# Side-chain changes in a minibinder against a phage CII family protein

The target was a phage regulatory CII family protein from Pseudomonadota, possibly a single domain of it: MKPDQKRRWHAMHARRLIAACGGLDESAGVCRVQKSQLSDYQSPHVEAFMPADVMADLEAYAGEPIYSRALVGELPEAAPVCLTEEVCDVVESAADLQRQVRRALADGSITPAEREALQRSHADLLAELAQVGAELARGA

The starting binder was a 74-residue design with two helices: PESRDEIIYDKLRFLAFVLDAFLSSDDDDEAREFLDAFDAAIDAVQFFFDEYARESRRRRRRRRERRRRRRRDG

A model of the two together, with the target as the first chain:
């Protein structure tokens, strides 16, 4: 992204976030910077960017990650995932795996193809648990 | 005291351990015992998560309903 396009992009999202907080006066009341600095963040003609801690305070006040969501969308990184949704996904994967095991044992011995599928599902479960573990460590 | 999420994570780690023991078992009777332990581990996790899973689904439905109502009203 070219420098003037970058300034315009950031100014637009800062403006959206400050508007969601109720405007400059209200935004200044919930973060460490004053109205004049917040106004600079909204201007595409000023090379001033909103600091991450100010962004976090305003987004917490607005109740929505307006600016942070846009930043994630510009990068090909995975968005933060809600811990509850991650744990629900692991529980669903484990339940599917349980059904596979019960079906295989009910039909007799486990075939080589069934064993391979179960081993693959086990590896996926471990990978999902590692993601939950990383999220818990971040909350610590 | 552990948080609710930490307790659930520990239960899920135990579940993965029980599954590994099941997959490593050569004896069908022993494998069935591990399956019973696996079932108990899943039930324990499900007991802790039912509220969270319902809440997440309700939040998504309420957001979709609000968007539909706003569009209809203009």
């Amino acid at each position: 992204m070219k420098p003037d396009q970058k300034r315009r992009w950031h100014a637009m999202h800062a403006r959206r976030l400050i508007a969601a907080c109720g405007g400059l006066d209200e935004s200044a009341g919930v973060c460490r910077v004053q109205k004049s600095q917040l106004s600079d963040y909204q201007s595409p003609h000023v090379e001033a960017f909103m600091p991450a801690d100010v962004m976090a305070d305003l987004e917490a006040y607005a109740g929505e990650p307006i600016y942070s969501r846009a930043l994630v969308g510009e990068l090909p990184e995975a968005a933060p995932v809600c811990l509850t949704e991650e744990v629900c996904d692991v529980v669903e994967s484990a339940a599917d795996l349980q059904r596979q095991v019960r079906r295989a044992l009910a039909d007799g011995s486990i075939t080589p193809a069934e064993r391979e599928a179960l081993q693959r599902s086990h590896a996926d479960l471990l990978a999902e648990l590692a993601q939950v573990g990383a999220e818990l460590a971040r909350g610590a | 005291p552990e948080s609710r999420d930490e307790i659930i994570y520990d239960k899920l780690r135990f579940l993965a351990f029980v599954l590994d023991a099941f997959l490593s078992s050569d004896d069908d009777d022993e494998a069935r015992e591990f399956l019973d332990a696996f079932d108990a581990a899943i039930d324990a996790v499900q007991f802790f998560f039912d509220e969270y899973a319902r809440e997440s689904r309700r939040r998504r439905r309420r957001r979709r309903e609000r968007r539909r109502r706003r569009r209809r009203d203009g």

The site was mostly helical, drawing on the target's N-terminal region and the stretch from Leu83 to Leu136. Every structure and binding effect here was computed, and none was measured. Each variant was built on the best design so far, called the parent sequence. The starting binder could not be placed on the target with confidence.

## 1. Leu19Asn + Phe49Tyr

Leu19 lay in binder helix 1 and Phe49 in helix 2, neither with assignable contacts. Computed against the parent sequence, the pair came out negative for binding and was dropped. The binder still had no reliable placement. Both changes added polarity, which may have weakened a hydrophobic face.

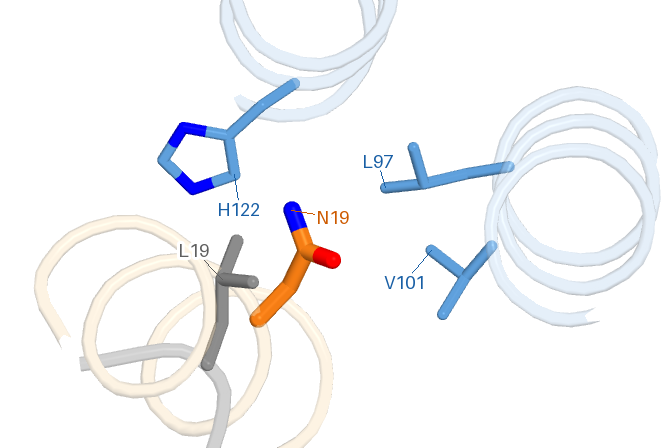
Leu19Asn near target Leu97, Val101 and His122, with the old binder overlaid on the new pose, the old side chain gray, the new one orange and target residues blue. Throughout, dashed lines are the polar contacts of just the one model drawn; only those that persist from model to model count as bonds in the text.

## 2. Phe34Leu

Phe34, in binder helix 2, likewise had no known partner. Phe34Leu was a predicted gain for binding and was kept. The complex could now be modeled, yet Leu34 made no consistent target contact. The benefit was presumably indirect, perhaps through better packing between the binder's helices.

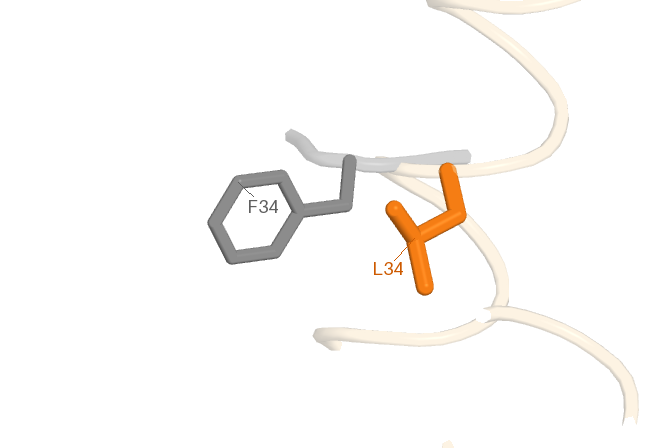
Phe34Leu, with the old binder overlaid on the new pose and no target residue near enough to draw.

## 3. Ala53Ile + Arg57Gly

In binder helix 2, Ala53 grazed target Val91, while Arg57 had no regular partner. This variant was predicted to bind the target better, and both changes were carried forward. Ile53 packed against target Cys88, as did binder Phe49, while binder Tyr52 left it. Gly57 stayed clear of the target. Isoleucine's longer hydrophobic reach is a plausible cause, though the changes were not tested separately.

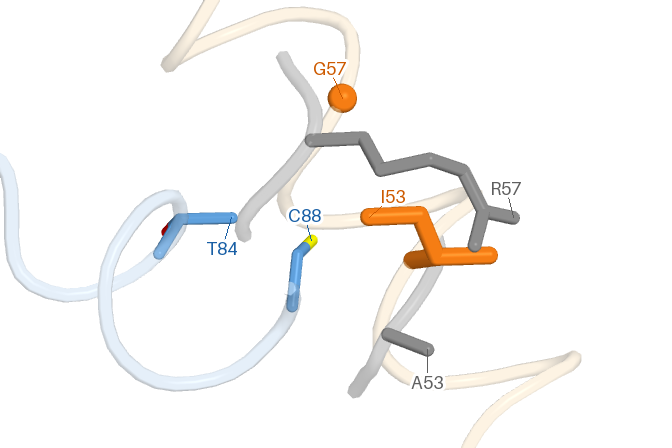
Ala53Ile + Arg57Gly with target Thr84 and Cys88, the old binder overlaid on the new pose.

## 4. Leu23Pro + Arg67Lys

Binder Leu23, in helix 1, rested on target Gln119 and His122, and binder Arg67 brushed target Val81. As modeled, the pair appeared to impair binding severely, and it was discarded. No dependable pose remained. Proline is the likelier culprit, since it lacks the amide hydrogen a helix needs and cannot reproduce leucine's packing.

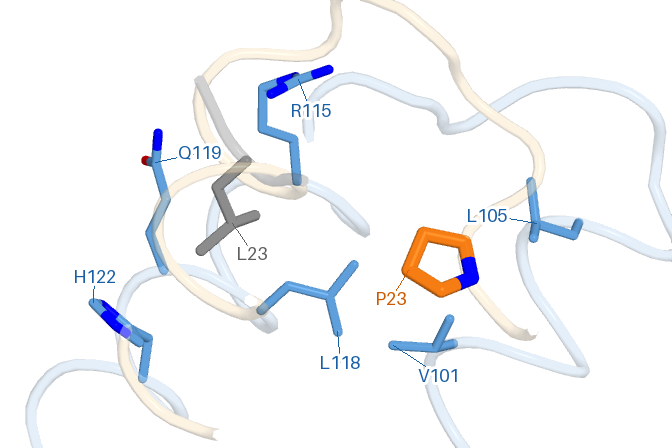
Leu23Pro overlaid on the earlier pose, near target Arg115, Leu118, Gln119 and His122.

## 5. Val45Ile + Tyr52Arg

In binder helix 2, Val45 just reached target Val91 and Tyr52 lay against target Val87. These changes lowered predicted affinity, so the parent sequence stood. Ile45 packed on Val91 and Arg52 on target Thr84, but the binder shifted. Its Leu19 lost target Leu97 and its Ile53 lost Cys88, while its Asp5 and Glu6 reached target Val87 and Leu136. Trading aromatic packing for a charged side chain may have suited this nonpolar patch poorly.

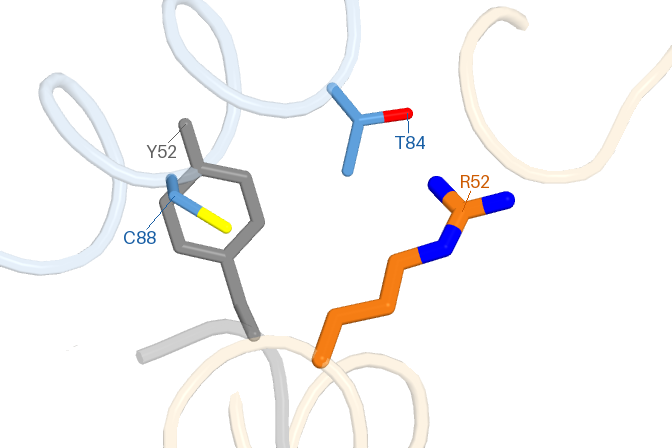
Tyr52Arg with target Thr84 and Cys88, the old binder overlaid on the new pose.

## 6. Ile42Leu

Ile42, in binder helix 2, sat on target Ala94 and Gln98. Upon Ile42Leu, the complex was predicted to form less readily, and the change was not kept. Leu42 kept Gln98 but exchanged Ala94 for Ala95. The pose moved, and binder Phe38 came off target Leu97. In this parent sequence, moving the side chain's branch point apparently disturbed the neighboring packing.

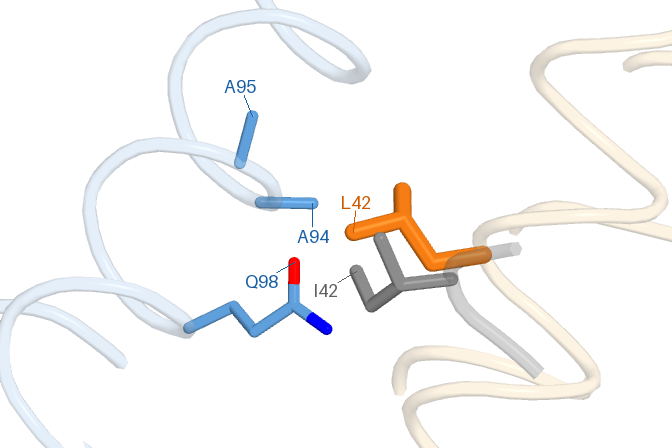
Ile42Leu beside target Ala94, Ala95 and Gln98.

## 7. Ala16Gly + Tyr52Leu

Binder Ala16, in helix 1, shared a backbone hydrogen bond with target His122, and binder Tyr52 packed on target Val87. The computed outcome was strongly negative for binding, and the pair was rejected. The binder lost its defined placement. Glycine may have loosened the helix, and leucine may have covered less surface than tyrosine, but their shares could not be separated.

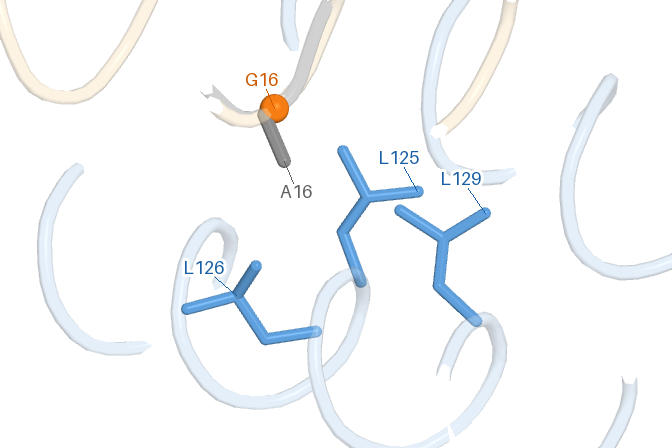
Ala16Gly near target Leu125, Leu126 and Leu129.

## 8. Arg67Leu + Arg71Lys

Late in binder helix 2, Arg67 skimmed target Val81 and Arg71 had no lasting contact. The pair was essentially binding-neutral in the prediction, leaving the parent sequence in place. Neither new residue engaged the target, suggesting that this end of the helix contributed little.

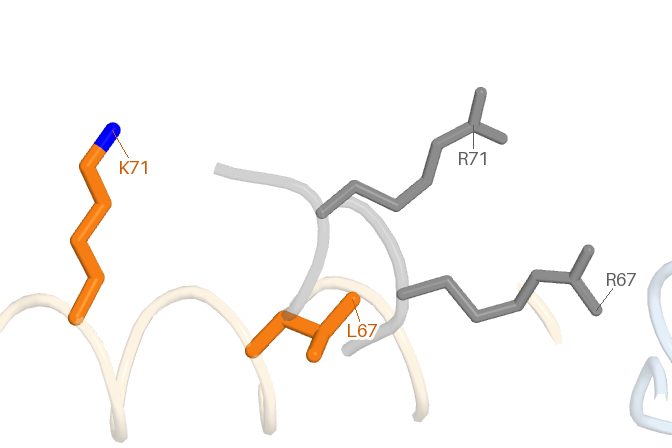
Arg67Leu + Arg71Lys, with the old binder overlaid on the new pose and no target residue within drawing range.

## 9. Arg13Gln + Leu19Met

In binder helix 1, Arg13 lightly touched target Leu129, and Leu19 packed on target Leu97 and His122. This variant was expected to bind better and became the parent sequence. Met19 kept the same partners. Gln13 packed on target Gln5 and hydrogen-bonded to its backbone and to target Arg8.

The pose shifted, bringing binder Glu2, Tyr9 and Asp10 against the target's N-terminal region and taking binder Leu35 off target Val101. Removing a positive charge near Arg8 may have helped, as may methionine's flexibility.

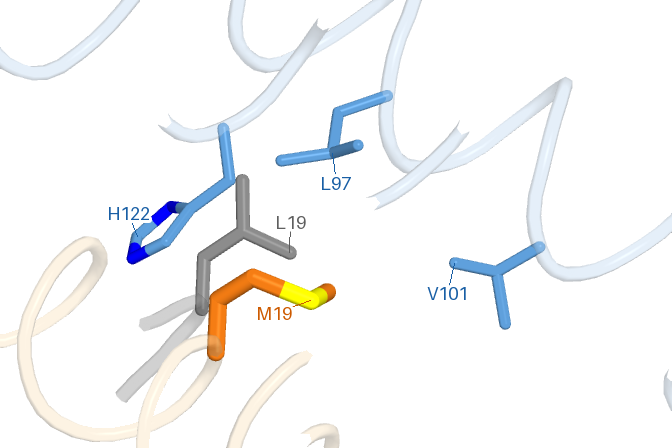
Leu19Met with target Leu97, Val101 and His122, the old binder overlaid on the new pose.

## 10. Asp5Tyr + Glu6Arg + Ile42Leu

Binder Asp5 lay on target Leu83, binder Glu6 grazed target Gln5 and Leu136, and binder Ile42 rested on target Ala94 and Gln98. Modeled together, the changes appeared to enhance binding, and all were retained.

Tyr5 packed on Leu83 and hydrogen-bonded to target Thr84, while Arg6 only brushed Leu136. Leu42 added target Ala95 without losing Ala94, and binder Leu35 regained target Val101. Binder Glu2 and Tyr9 left the target's N-terminal region, and binder Asp10 lost a salt bridge to target Arg8. A ring should suit Leu83 better than a carboxylate, though that remains an inference. Since Ile42Leu alone had fared worse, either the new surroundings accommodated it or the other changes outweighed it.

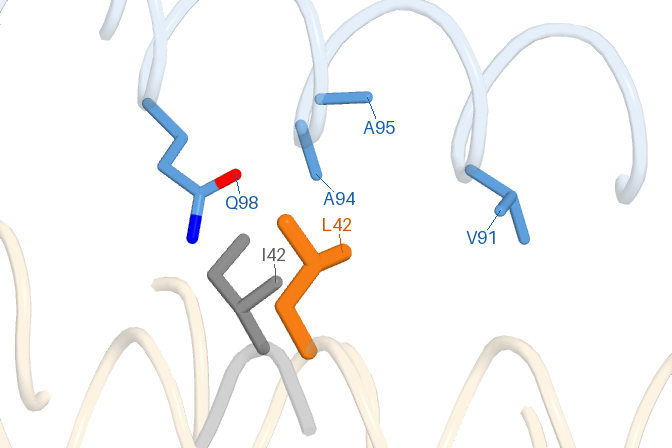
Ile42Leu among target Val91, Ala94, Ala95 and Gln98.

## 11. Asp20Glu

Asp20, in binder helix 1, packed on target Met12, Arg15 and His122 and formed a salt bridge with Arg15. Lengthening it kept predicted affinity about the same, and the change was not adopted. Glu20 gave up Met12 and Arg15 but packed on and hydrogen-bonded to His122, which perhaps compensated. Binder Leu12 also slipped off target Val91.

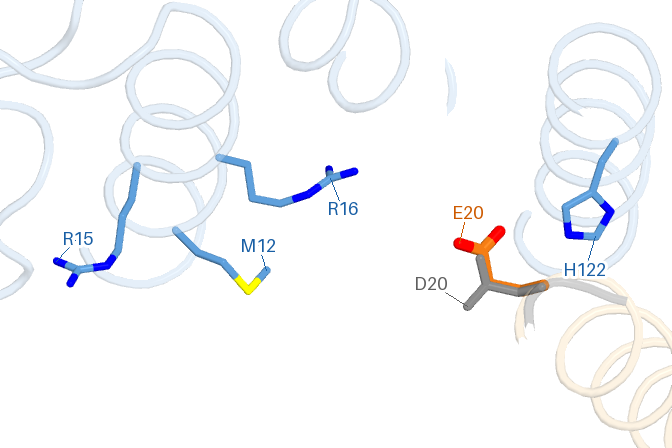
Asp20Glu with target Met12, Arg15, Arg16 and His122.

## 12. Asp20Glu + Leu35Phe

Binder Asp20 was paired with target Arg15, and Leu35, in binder helix 2, packed on target Val101. With both changed, the modeled complex formed less readily, and the variant was set aside. Glu20 again bonded to target His122, also touching target Met12 and Arg16, and Phe35 spread over target Gln98, Val101 and Arg102.

The binder shifted, however. Its Met19 lost Val101, and its Tyr5 took over target Val87 from its Ile8. As Asp20Glu alone was neutral, the bulky ring probably caused the trouble.

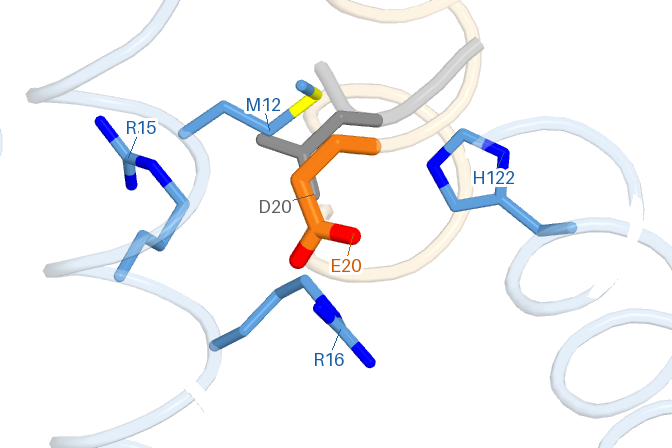
Asp20Glu near target Met12, Arg15, Arg16 and His122.

## 13. Phe22His

Phe22, in binder helix 1, packed on target Val101 and Ile110. Computed against the parent sequence, Phe22His was sharply negative for binding and was dropped. His22 kept Val101 but lost Ile110, while binder Asp36 gained a salt bridge to target Arg102 and binder Asp39 packed on target Gln98. The smaller, polar ring was probably a poor match for these aliphatic partners.

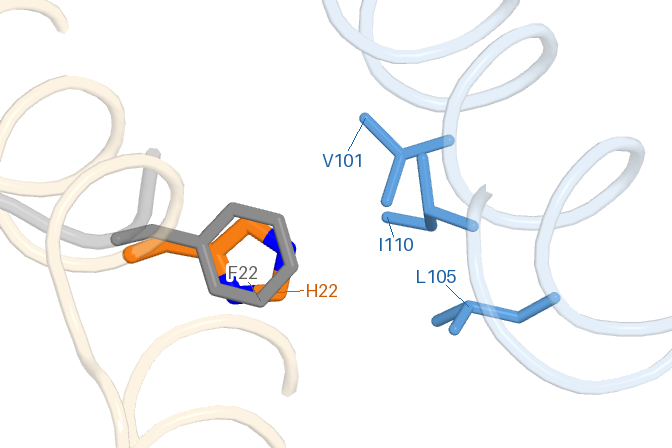
Phe22His with target Val101, Leu105 and Ile110.

## 14. Leu35Phe + Arg63Glu + Arg70Gly

Binder Leu35 touched target Val101, whereas Arg63 and Arg70, farther along the same helix, had no stable target contact. The combination was a predicted loss for binding and was not kept. Glu63 and Gly70 remained unengaged, and Phe35 again covered target Gln98, Val101 and Arg102.

Binder Tyr5 again replaced Ile8 on target Val87. Binder Ile53 picked up target Cys88, but binder Val45 lost target Val91. The recurring rearrangement cast further suspicion on phenylalanine's bulk.

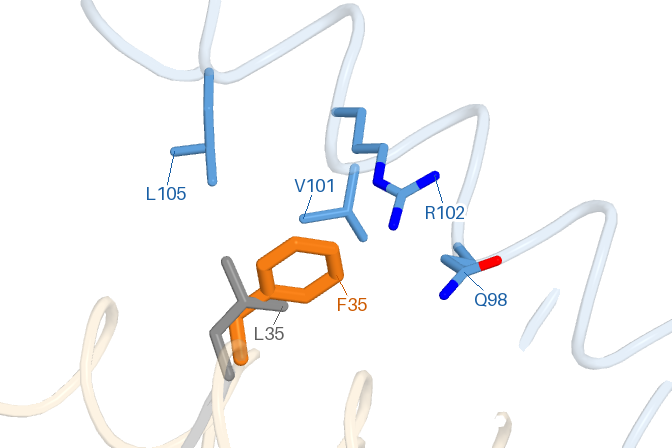
Leu35Phe against target Gln98, Val101, Arg102 and Leu105.

## 15. Ala31Ile + Leu35Phe

In binder helix 2, Ala31 made no steady contact and Leu35 lay on target Val101. This variant was predicted to bind worse, so the parent sequence stayed. Ile31 grazed target Leu105, Ile110 and Arg115, and Phe35 packed on target Gln98, Val101, Arg102 and Leu105. Once more, binder Tyr5 replaced Ile8 on target Val87, and binder Val45 left target Val91. Added bulk here seemed to cost packing farther along the interface.

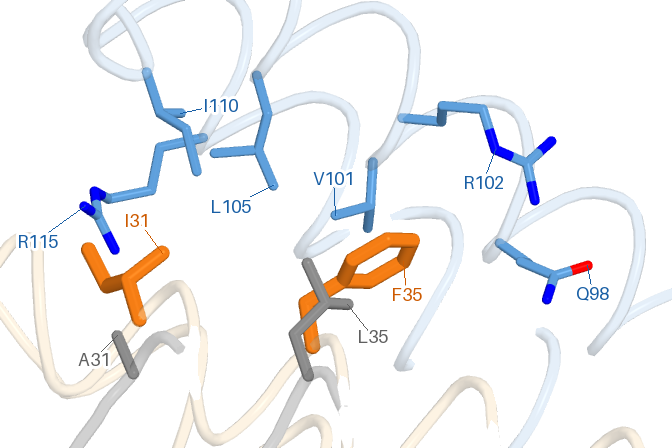
Leu35Phe and Ala31Ile near target Gln98, Val101, Arg102, Leu105, Ile110 and Arg115.

## 16. Asp20Glu + Ala31Ile

Binder Asp20 lay against target Met12, Arg15 and His122, while binder Ala31 had no regular partner. In the model, the pair appeared to impair binding greatly, and it was rejected. Glu20 retained only packing on His122, with neither salt bridge nor hydrogen bond, and Ile31 found no steady contact. Binder Phe22 gained target Leu105, and binder Ile8 lost target Val87. Uncompensated loss of the salt bridge may have contributed, but the contacts did not fully explain so large a drop.

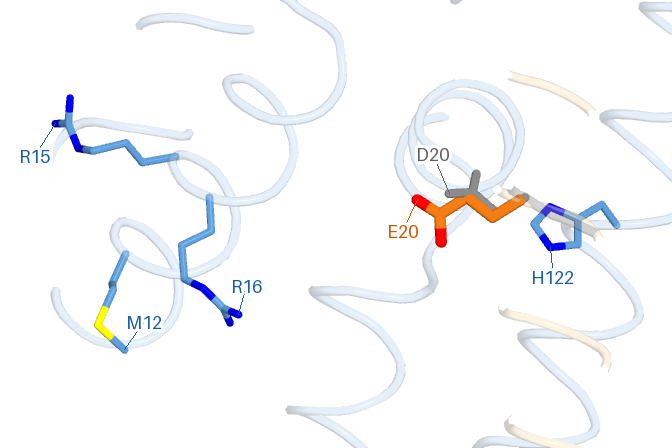
Asp20Glu alongside target Met12, Arg15, Arg16 and His122.

## What this target wants from a binder

The best design was variant 10, carrying Asp5Tyr + Glu6Arg + Arg13Gln + Leu19Met + Phe34Leu + Ile42Leu + Ala53Ile + Arg57Gly. It had a confidently modeled interface and was predicted to bind far better than the start.

Its sequence was: PESRYRIIYDKLQFLAFVMDAFLSSDDDDEARELLDAFDAALDAVQFFFDEYIRESGRRRRRRRERRRRRRRDG

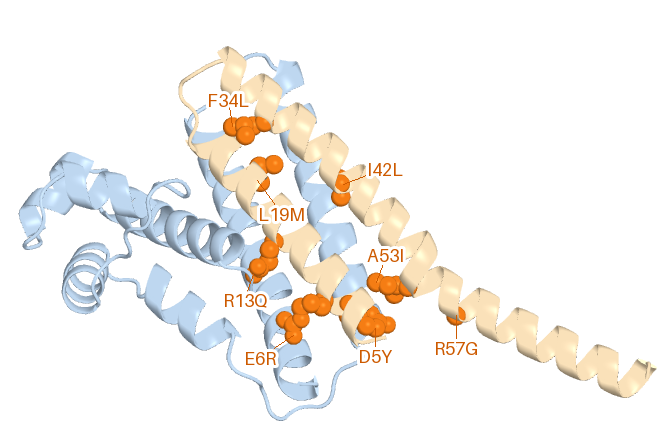
The whole final complex, with the target pale blue, the binder pale orange and side chains that differ from the start as orange spheres.

The predictions favored a hydrophobic face spanning both binder helices. In helix 1, Tyr5 met target Leu83 and Thr84, Ile8 met Val87, and Tyr9 and Leu12 shared Leu129. Binder Met19, Phe22 and Leu23 covered target Leu97, Val101, Ile110 and Leu118 between them. In helix 2, Leu35, Phe38, Leu42, Val45, Phe49 and Ile53 followed the target helix from Val101 back to Thr84.

Polar contacts complemented that face. Binder Asp20 and Ser24 engaged target Arg15, and binder Asp39 engaged target Gln98 and Arg102, consistent with acidic residues opposite these arginines. Binder Ala16 and Leu23 had backbone hydrogen bonds with target His122 and Arg115, respectively.

On the binder, the predictions most directly favored a nonpolar aromatic ring at 22 and leucine over phenylalanine at 34. Evidence from combined changes also supported tyrosine at 5 and 52, neutral glutamine at 13, flexible methionine at 19 and isoleucine at 53, and keeping Ala31 and Leu35 at their existing size. The models argued against histidine at 22 and, less directly, against asparagine at 19, added bulk at 31 and 35, and helix-disrupting glycine at 16 or proline at 23.